# Designing a minibinder against a glutaredoxin

The surface this binder covers, on a glutaredoxin from Thermodesulfobacteriota, is an exposed strand edge beside a largely hydrophobic patch with charged residues at its rim. The starting design is a minibinder of 91 residues.

Target sequence: MLNRHTLPPERVADARKESLAGEEAWKLLAGAREILVAKGKTYQVFDPRTDSKEAILAQALGRTGNLRAPTLRIGDRLLVGFSDSLYSQLVE

Starting binder sequence: GPRYRFRFRQSRDAATGRPLLALEARIDGRWVPVFDARFAADPEIEAARARFRRRLDAGENRSLALYHRMYEYMRRIFERYPEAELVASGQ

Predicted starting complex, target first:
């Protein structure tokens, strides 16, 4: 019998939410110490304790009002969206 | 070319307990992990993966190329930061 080396989709023990919107998205963002949001080929950094909710949501939500994907949490930081510069600065 | 629905999935390997990342595509009513180096012995899944690999190599789908690049970066993130969590994977 061959050893299986892949995860079948139906065996995933923890499925992340496909999307977050509105106040649910804000609740997540407001709990972070730092929010890094992809913007074009670069990114912006926000602090939810000092930057306005409106400024953060304007960048962190997509056209549908959902939190942009992918969103990763690394400790108390959130990485919203994708850009090469955002991800490369974390893995060098 | 055809448009595919994609999703990222974070899971845990039942045998080792290690966190795993997959990029899945919706193919014939199933979610198929198209950029996971590990594989099952399911021929239909392997055929779907080969098809997606050929399309990536041919440059036939710009969205696929983007999702592949995202997958490779995120895999490196999870290797470097074992505490990392995927908290939003939808559009």
């Amino acid at each position: 019998m061959l050893n299986r080396h892949t995860l079948p989709p139906e065996r995933v023990a923890d499925a992340r939410k496909e999307s977050l919107a509105g106040e649910e998205a804000w609740k997540l963002l407001a709990g972070a110490r730092e929010i890094l949001v992809a913007k074009g080929k670069t990114y912006q950094v926000f602090d939810p304790r000092t930057d306005s909710k409106e400024a953060i949501l304007a960048q962190a939500l997509g056209r549908t009002g959902n939190l942009r994907a992918p969103t990763l949490r690394i400790g108390d930081r959130l990485l919203v969206g994708f850009s090469d510069s955002l991800y490369s600065q974390l893995v060098e | 070319g055809p448009r595919y629905r994609f999703r990222f999935r974070q899971s845990r390997d039942a045998a080792t307990g290690r966190p795993l990342l997959a990029l899945e595509a919706r193919i014939d009513g199933r979610w198929v992990p198209v950029f996971d180096a590990r594989f099952a012995a399911d021929p239909e899944i392997e055929a779907a993966r080969a098809r997606f690999r050929r399309r990536l190599d041919a440059g036939e789908n710009r969205s696929l190329a983007l999702y592949h690049r995202m997958y490779e970066y995120m895999r490196r993130i999870f290797e470097r930061y074992p505490e990392a969590e995927l908290v939003a994977s939808g559009q």

All the structures and binding outcomes described here are computed predictions, and none is measured in a laboratory.

The binder's second helix lies across the patch, where its Leu66, Met70, Tyr73, Met74, Arg76 and Ile77 together cover target Pro70, Leu72, Phe82, Tyr87, Leu90 and Val91. Binder Arg69 forms a salt bridge with target Asp84. In the following loop, binder Tyr81 and Glu83 rest against target Ile74. The binder's fourth strand then pairs with the backbone of target Thr71 and Arg73, and its tail hydrogen-bonds to target Lys17 and Glu18.

Each trial makes substitutions in the best binder so far, called the incumbent, and is ranked against it.

1. What happens with Arg76→Pro/Glu83→Ser, in the second helix and the loop after it? The variant ranks about the same, so the starting design remains the incumbent. Proline gives up the arginine's contact with target Val91, while serine trades contact with target Ile74 for a hydrogen bond to the backbone of target Gly75. The pose shifts, and binder Tyr73 leaves target Val91 and meets Asp84. Proline usually strains a helix, but this pair shows no net cost.

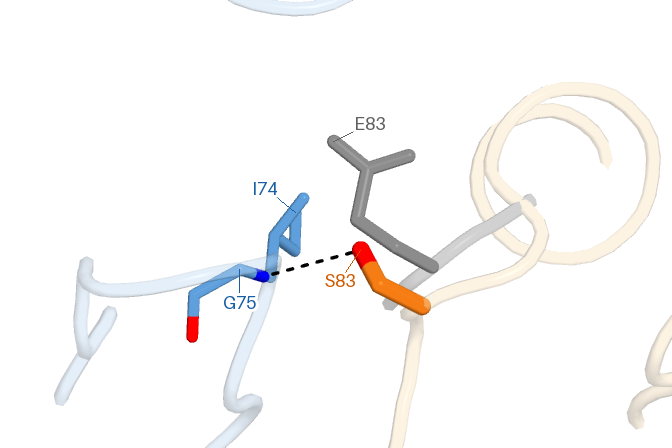
Glu83→Ser beside target Ile74 and Gly75, with the old side chain in gray, the new one in orange and target residues in blue. Throughout, dashed lines are the polar contacts of just the one model drawn; some don't hold up in repeat predictions, and the text doesn't count them.

2. How does Arg69→Leu fare in the second helix? It ranks level with the incumbent and is not kept. The salt bridge to target Asp84 gives way to a nonpolar contact with target Phe82. In the shifted pose, binder Arg49 pairs with target Asp84 and Glu92, and binder Tyr73 hydrogen-bonds to that same aspartate. These new partners may make up for the lost bridge.

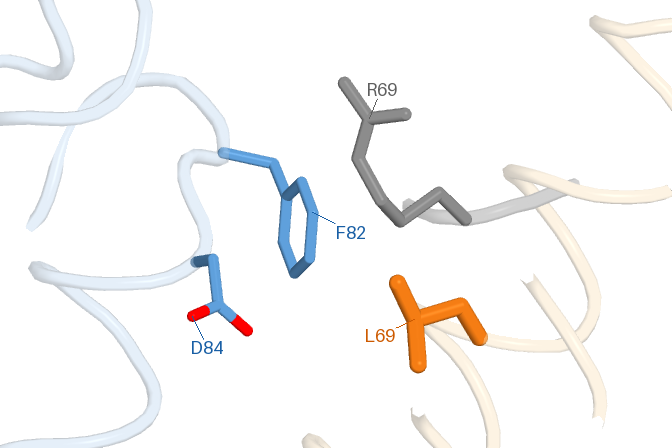
Arg69→Leu with target Phe82 and Asp84.

3. Does Arg9→Ala/Arg38→Asp, in the first strand and a loop, change the ranking? Not appreciably, and the incumbent stays. Binder Arg9 only grazes target Asp14, and alanine has no lasting contact. At position 38, aspartate just reaches target Pro9, where arginine had no regular partner. Binder Phe78 also settles against target Leu72. Both arginines seem peripheral in this design.

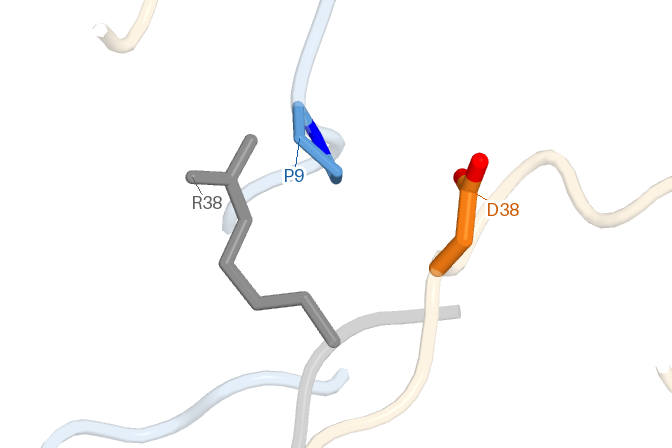
Arg38→Asp near target Pro9, with the old binder laid onto the new pose.

4. What comes of Ser11→Ile in the first strand? The ranking is essentially unchanged, and serine is retained. Serine brushes target Val12, and the larger isoleucine merely brushes Glu10 as well, so it probably buries little of its hydrophobic surface against the target. New contacts from binder Ile77 to target Ile74 and from binder Phe78 to target Leu72 bring no evident benefit.

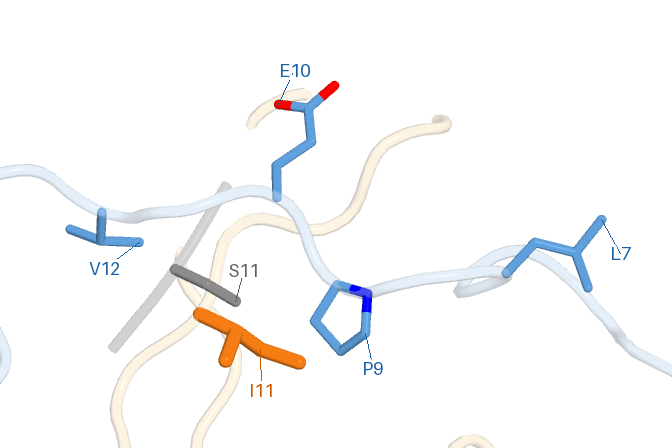
Ser11→Ile with target Leu7, Pro9, Glu10 and Val12.

5. Where does Asp36→Gln/Phe78→Ile, in a loop and the second helix, leave the design? It ranks about where it did, and neither substitution is carried forward. Binder position 36 has no stable contact with the target in either form, and isoleucine loses only the phenylalanine's faint touch on target Leu72. The backbone hydrogen bond of binder Ser89 moves from target Lys17 to Glu18, which looks like an even exchange.

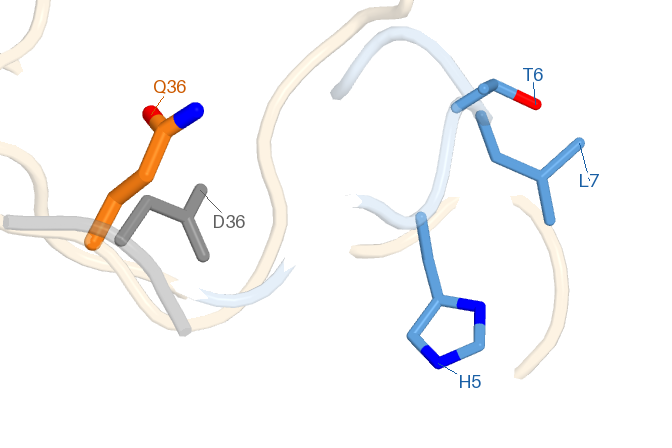
Asp36→Gln with target His5, Thr6 and Leu7.

6. What does Glu83→Leu do in the loop before the fourth strand? It ranks far worse and is discarded. Glutamate lies against target Ile74, and leucine might seem a natural partner for that hydrophobic side chain. Yet the variant cannot be placed on the target with confidence, so there are no reliable new contacts to explain the drop. Losing the charge is unlikely to be the whole reason, since serine is tolerated here in trial 1.

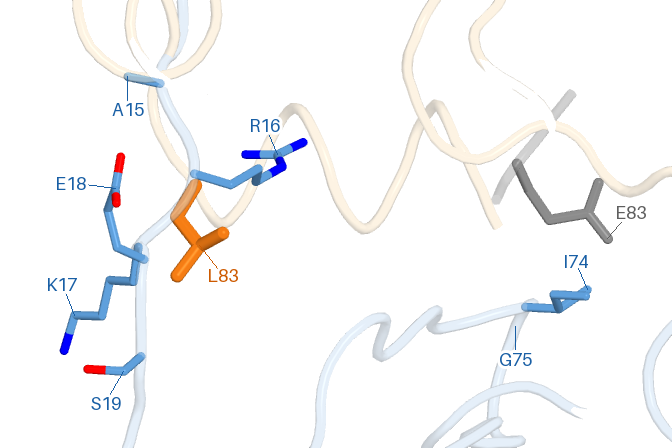
Glu83→Leu laid onto the earlier design's pose, with target Ala15 through Ser19, Ile74 and Gly75.

7. How does the design respond to Leu66→Gln in the second helix? Its rank holds steady, and the incumbent is unchanged. Leucine sits against target Phe82, whereas the polar glutamine hardly reaches the ring. Binder Phe78 gains contact with target Leu72, and binder Ser89 loses its backbone pairing with target Lys17. Close packing at binder position 66 appears dispensable.

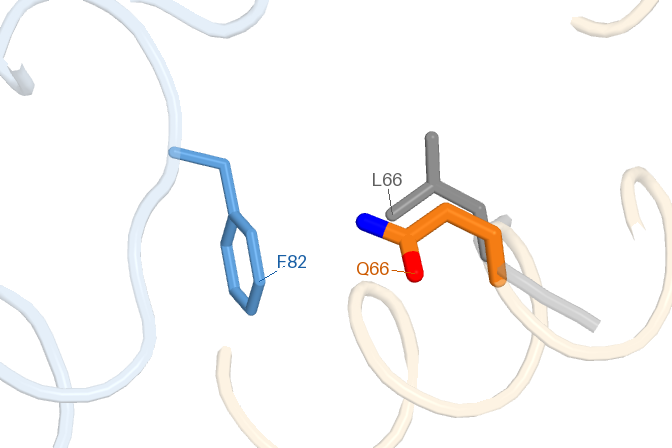
Leu66→Gln beside target Phe82.

8. What follows from Gln10→Leu/Met70→Ala, in the first strand and second helix? The pair ranks better and becomes the incumbent. Binder position 10 loses a marginal contact with target Asp14. At binder position 70, alanine still meets target Phe82 but no longer reaches target Pro70, which binder Phe8 now covers. Binder Arg9 gains a salt bridge to target Glu18 and binder Tyr73 meets target Asp84, while binder Leu86 loosens from target Leu72. The small, helix-friendly alanine may make room for the first strand to approach, but neither substitution is tested alone, so the credit belongs to the pair.

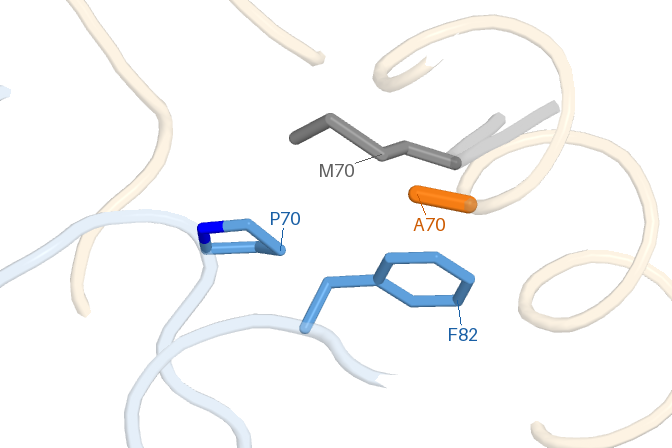
Met70→Ala with target Pro70 and Phe82.

9. And Arg9→Ser/Met74→Leu, in the same strand and helix? This variant ranks worse and is dropped. Serine loses the salt bridge to target Glu18. Leucine keeps the methionine's contacts with target Pro70 and Tyr87 and adds Leu72, but the pose shifts, with binder Ala84 meeting target Ile74 and binder Ala88 no longer nestling against target Thr71. The cost could lie in the missing charge pair, in the fit of a branched side chain where a flexible one sat, or in both.

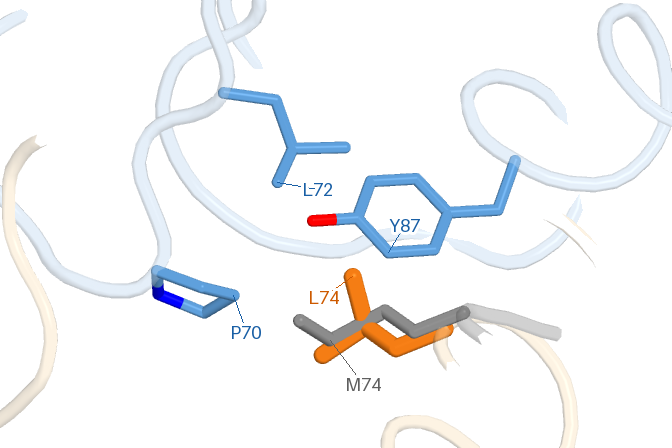
Met74→Leu with target Pro70, Leu72 and Tyr87.

10. What is the effect of Ala40→Val in a binder loop? The design ranks better, and valine joins the incumbent. Neither side chain makes a persistent contact with the target. The gain at the interface is elsewhere, in a salt bridge between binder Arg76 and target Glu92. Valine may act through the binder's own structure, but the contacts do not show how.

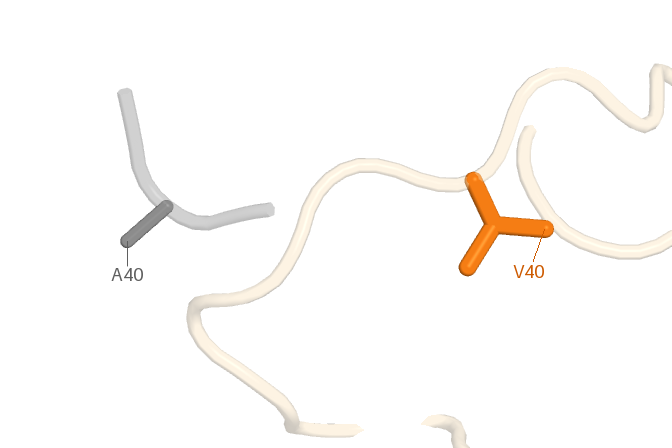
Ala40→Val, with the old binder laid onto the new pose and no target residue close enough to draw.

11. Does Glu85→Val matter in the fourth strand? The two designs rank much alike, so glutamate stays. Valine gives up the salt bridge with target Arg73 but still lies against that residue and keeps the backbone hydrogen bond to it. Valine suits strands well, and the result suggests that the charge pair is optional while the strand pairing holds.

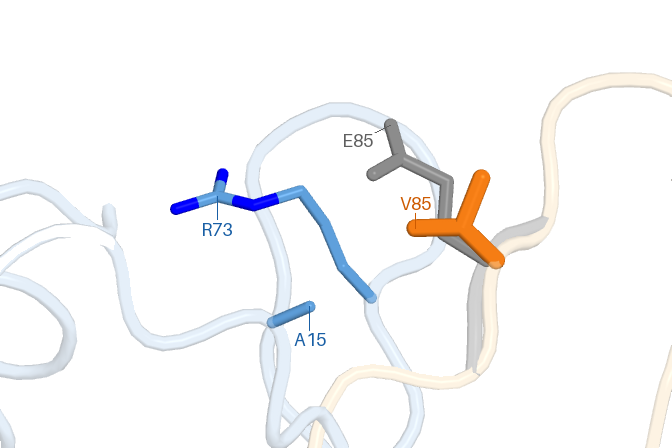
Glu85→Val with target Ala15 and Arg73.

12. How does Arg69→Thr/Tyr73→His, both in the second helix, compare? It ranks worse, and the incumbent stands. Threonine keeps contact with target Phe82 but loses the salt bridge to Asp84. Histidine hydrogen-bonds to that aspartate and still meets target Phe82 and Tyr87, but lacks the tyrosine's reach to Ser88 and Val91. As the pose shifts, binder Arg76 and Ile77 also leave target Val91, and binder Leu66 leaves target Phe82. Since the earlier design tolerates losing Arg69 in trial 2, the smaller, more polar ring is a plausible cause, though this trial does not isolate it.

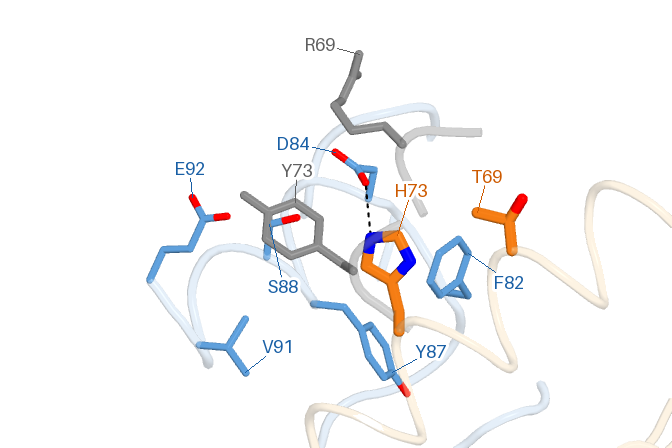
Arg69→Thr/Tyr73→His with target Phe82, Asp84, Tyr87, Ser88, Val91 and Glu92.

13. What about Leu86→Ala in the fourth strand? A worse ranking results, so leucine remains. In the incumbent, leucine only skims target Pro70, Thr71 and Leu72, and alanine still skims the latter two. So small a difference hardly explains the outcome. The pose does shift, which suggests that leucine's bulk helps support the binder's shape next to the paired strand.

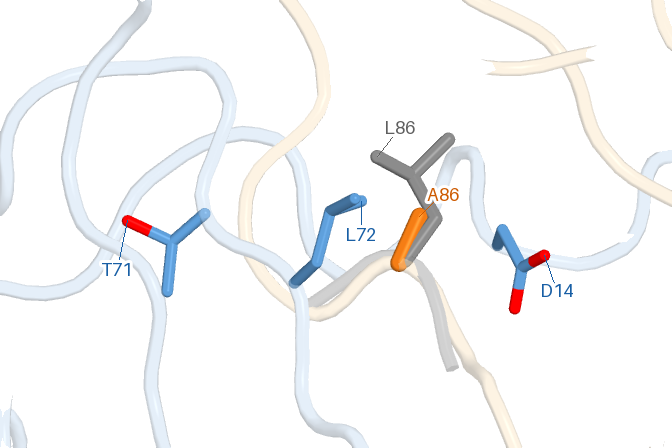
Leu86→Ala with target Asp14, Thr71 and Leu72, the old binder laid onto the new pose.

14. How does Glu83→Tyr turn out in the loop before that strand? It ranks on a par with the incumbent and is not adopted. Tyrosine keeps the contact with target Ile74 and extends to Gly75, while the salt bridge from binder Arg76 to target Glu92 disappears. A large uncharged residue can evidently fit here, so bulk alone is a poor explanation for leucine's result in trial 6.

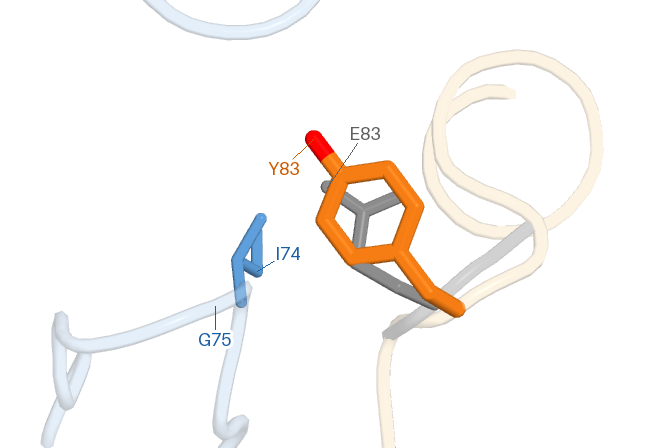
Glu83→Tyr with target Ile74 and Gly75, the old binder laid onto the new pose.

15. What does the helix substitution Leu66→Gln do in the present incumbent? Again the ranking scarcely moves, and leucine is kept. Firm contact with target Phe82 becomes a glancing one, this time with no contacts gained or lost elsewhere. Binder Arg69, Ala70 and Tyr73 still cover the ring, which may be enough.

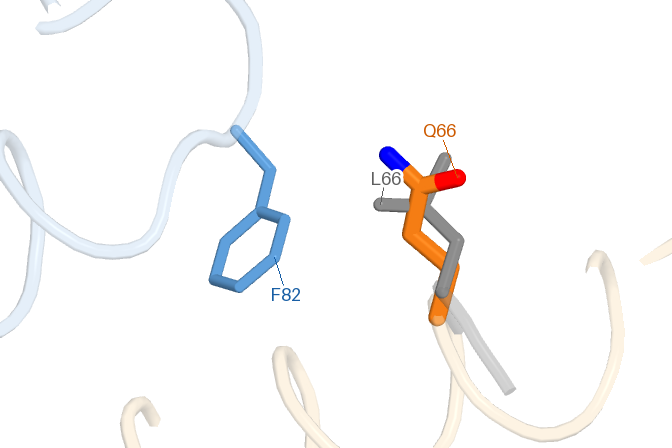
Leu66→Gln next to target Phe82.

16. Where does Glu83→Lys/Ser89→Ala, in the loops flanking the fourth strand, rank? About even with the incumbent, which keeps its place. Lysine loses the contact with target Ile74 and finds no regular partner. Alanine lightly touches target Ala69, and the backbone hydrogen bond to target Lys17 is gone. Alanine has the same backbone groups as serine, so that loss probably reflects movement of the tail. Neither lost contact appears essential.

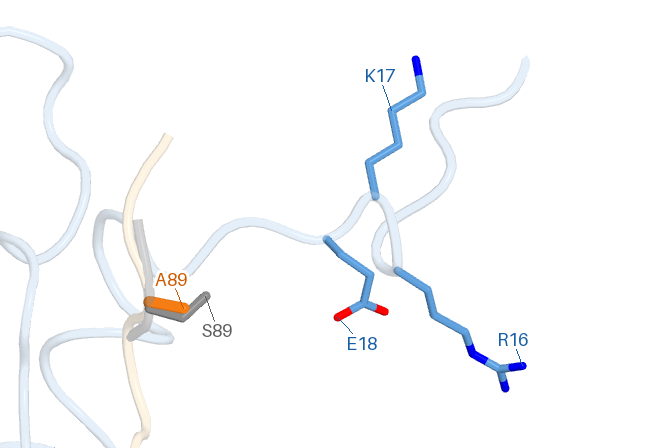
Ser89→Ala with target Arg16, Lys17 and Glu18.

The best design overall is the incumbent from trial 10, which carries Gln10→Leu/Ala40→Val/Met70→Ala. It ranks far better than the starting design, and its interface is predicted with confidence.

Final binder sequence: GPRYRFRFRLSRDAATGRPLLALEARIDGRWVPVFDARFVADPEIEAARARFRRRLDAGENRSLALYHRAYEYMRRIFERYPEAELVASGQ

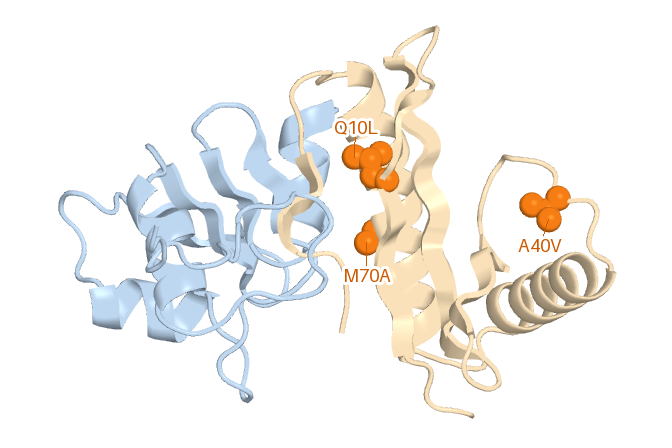
The whole final complex, with the target in pale blue, the binder in pale orange and the side chains that differ from the start as orange spheres.

Against this target, the predictions favor a helix that covers the hydrophobic patch, followed by a strand that pairs with the exposed edge. On the helix, they favor a large aromatic at binder position 73, where tyrosine spans target Phe82, Tyr87 and Val91. Nonpolar Met74 and Ile77 continue the binder's cover, and its Tyr81 meets target Ile74 and Leu90, although positions 77 and 81 are never varied. Along the strand, binder positions 85, 87 and 88 supply backbone hydrogen bonds to target Arg73 and Thr71. Binder position 85 accepts glutamate or valine, while 86 prefers leucine to alanine.

The predictions also favor a small alanine at binder position 70 together with leucine at 10, and valine at 40. In that arrangement, binder Phe8 covers target Pro70 and arginines meet the acidic rim: binder Arg7 and Arg9 pair with target Glu18, binder Arg69 with target Asp84, and binder Arg76 with target Glu92.

The substitutions to avoid, as modelled, are Glu83→Leu above all, even though that position tolerates other side chains, along with Leu86→Ala and the pairs Arg9→Ser/Met74→Leu and Arg69→Thr/Tyr73→His.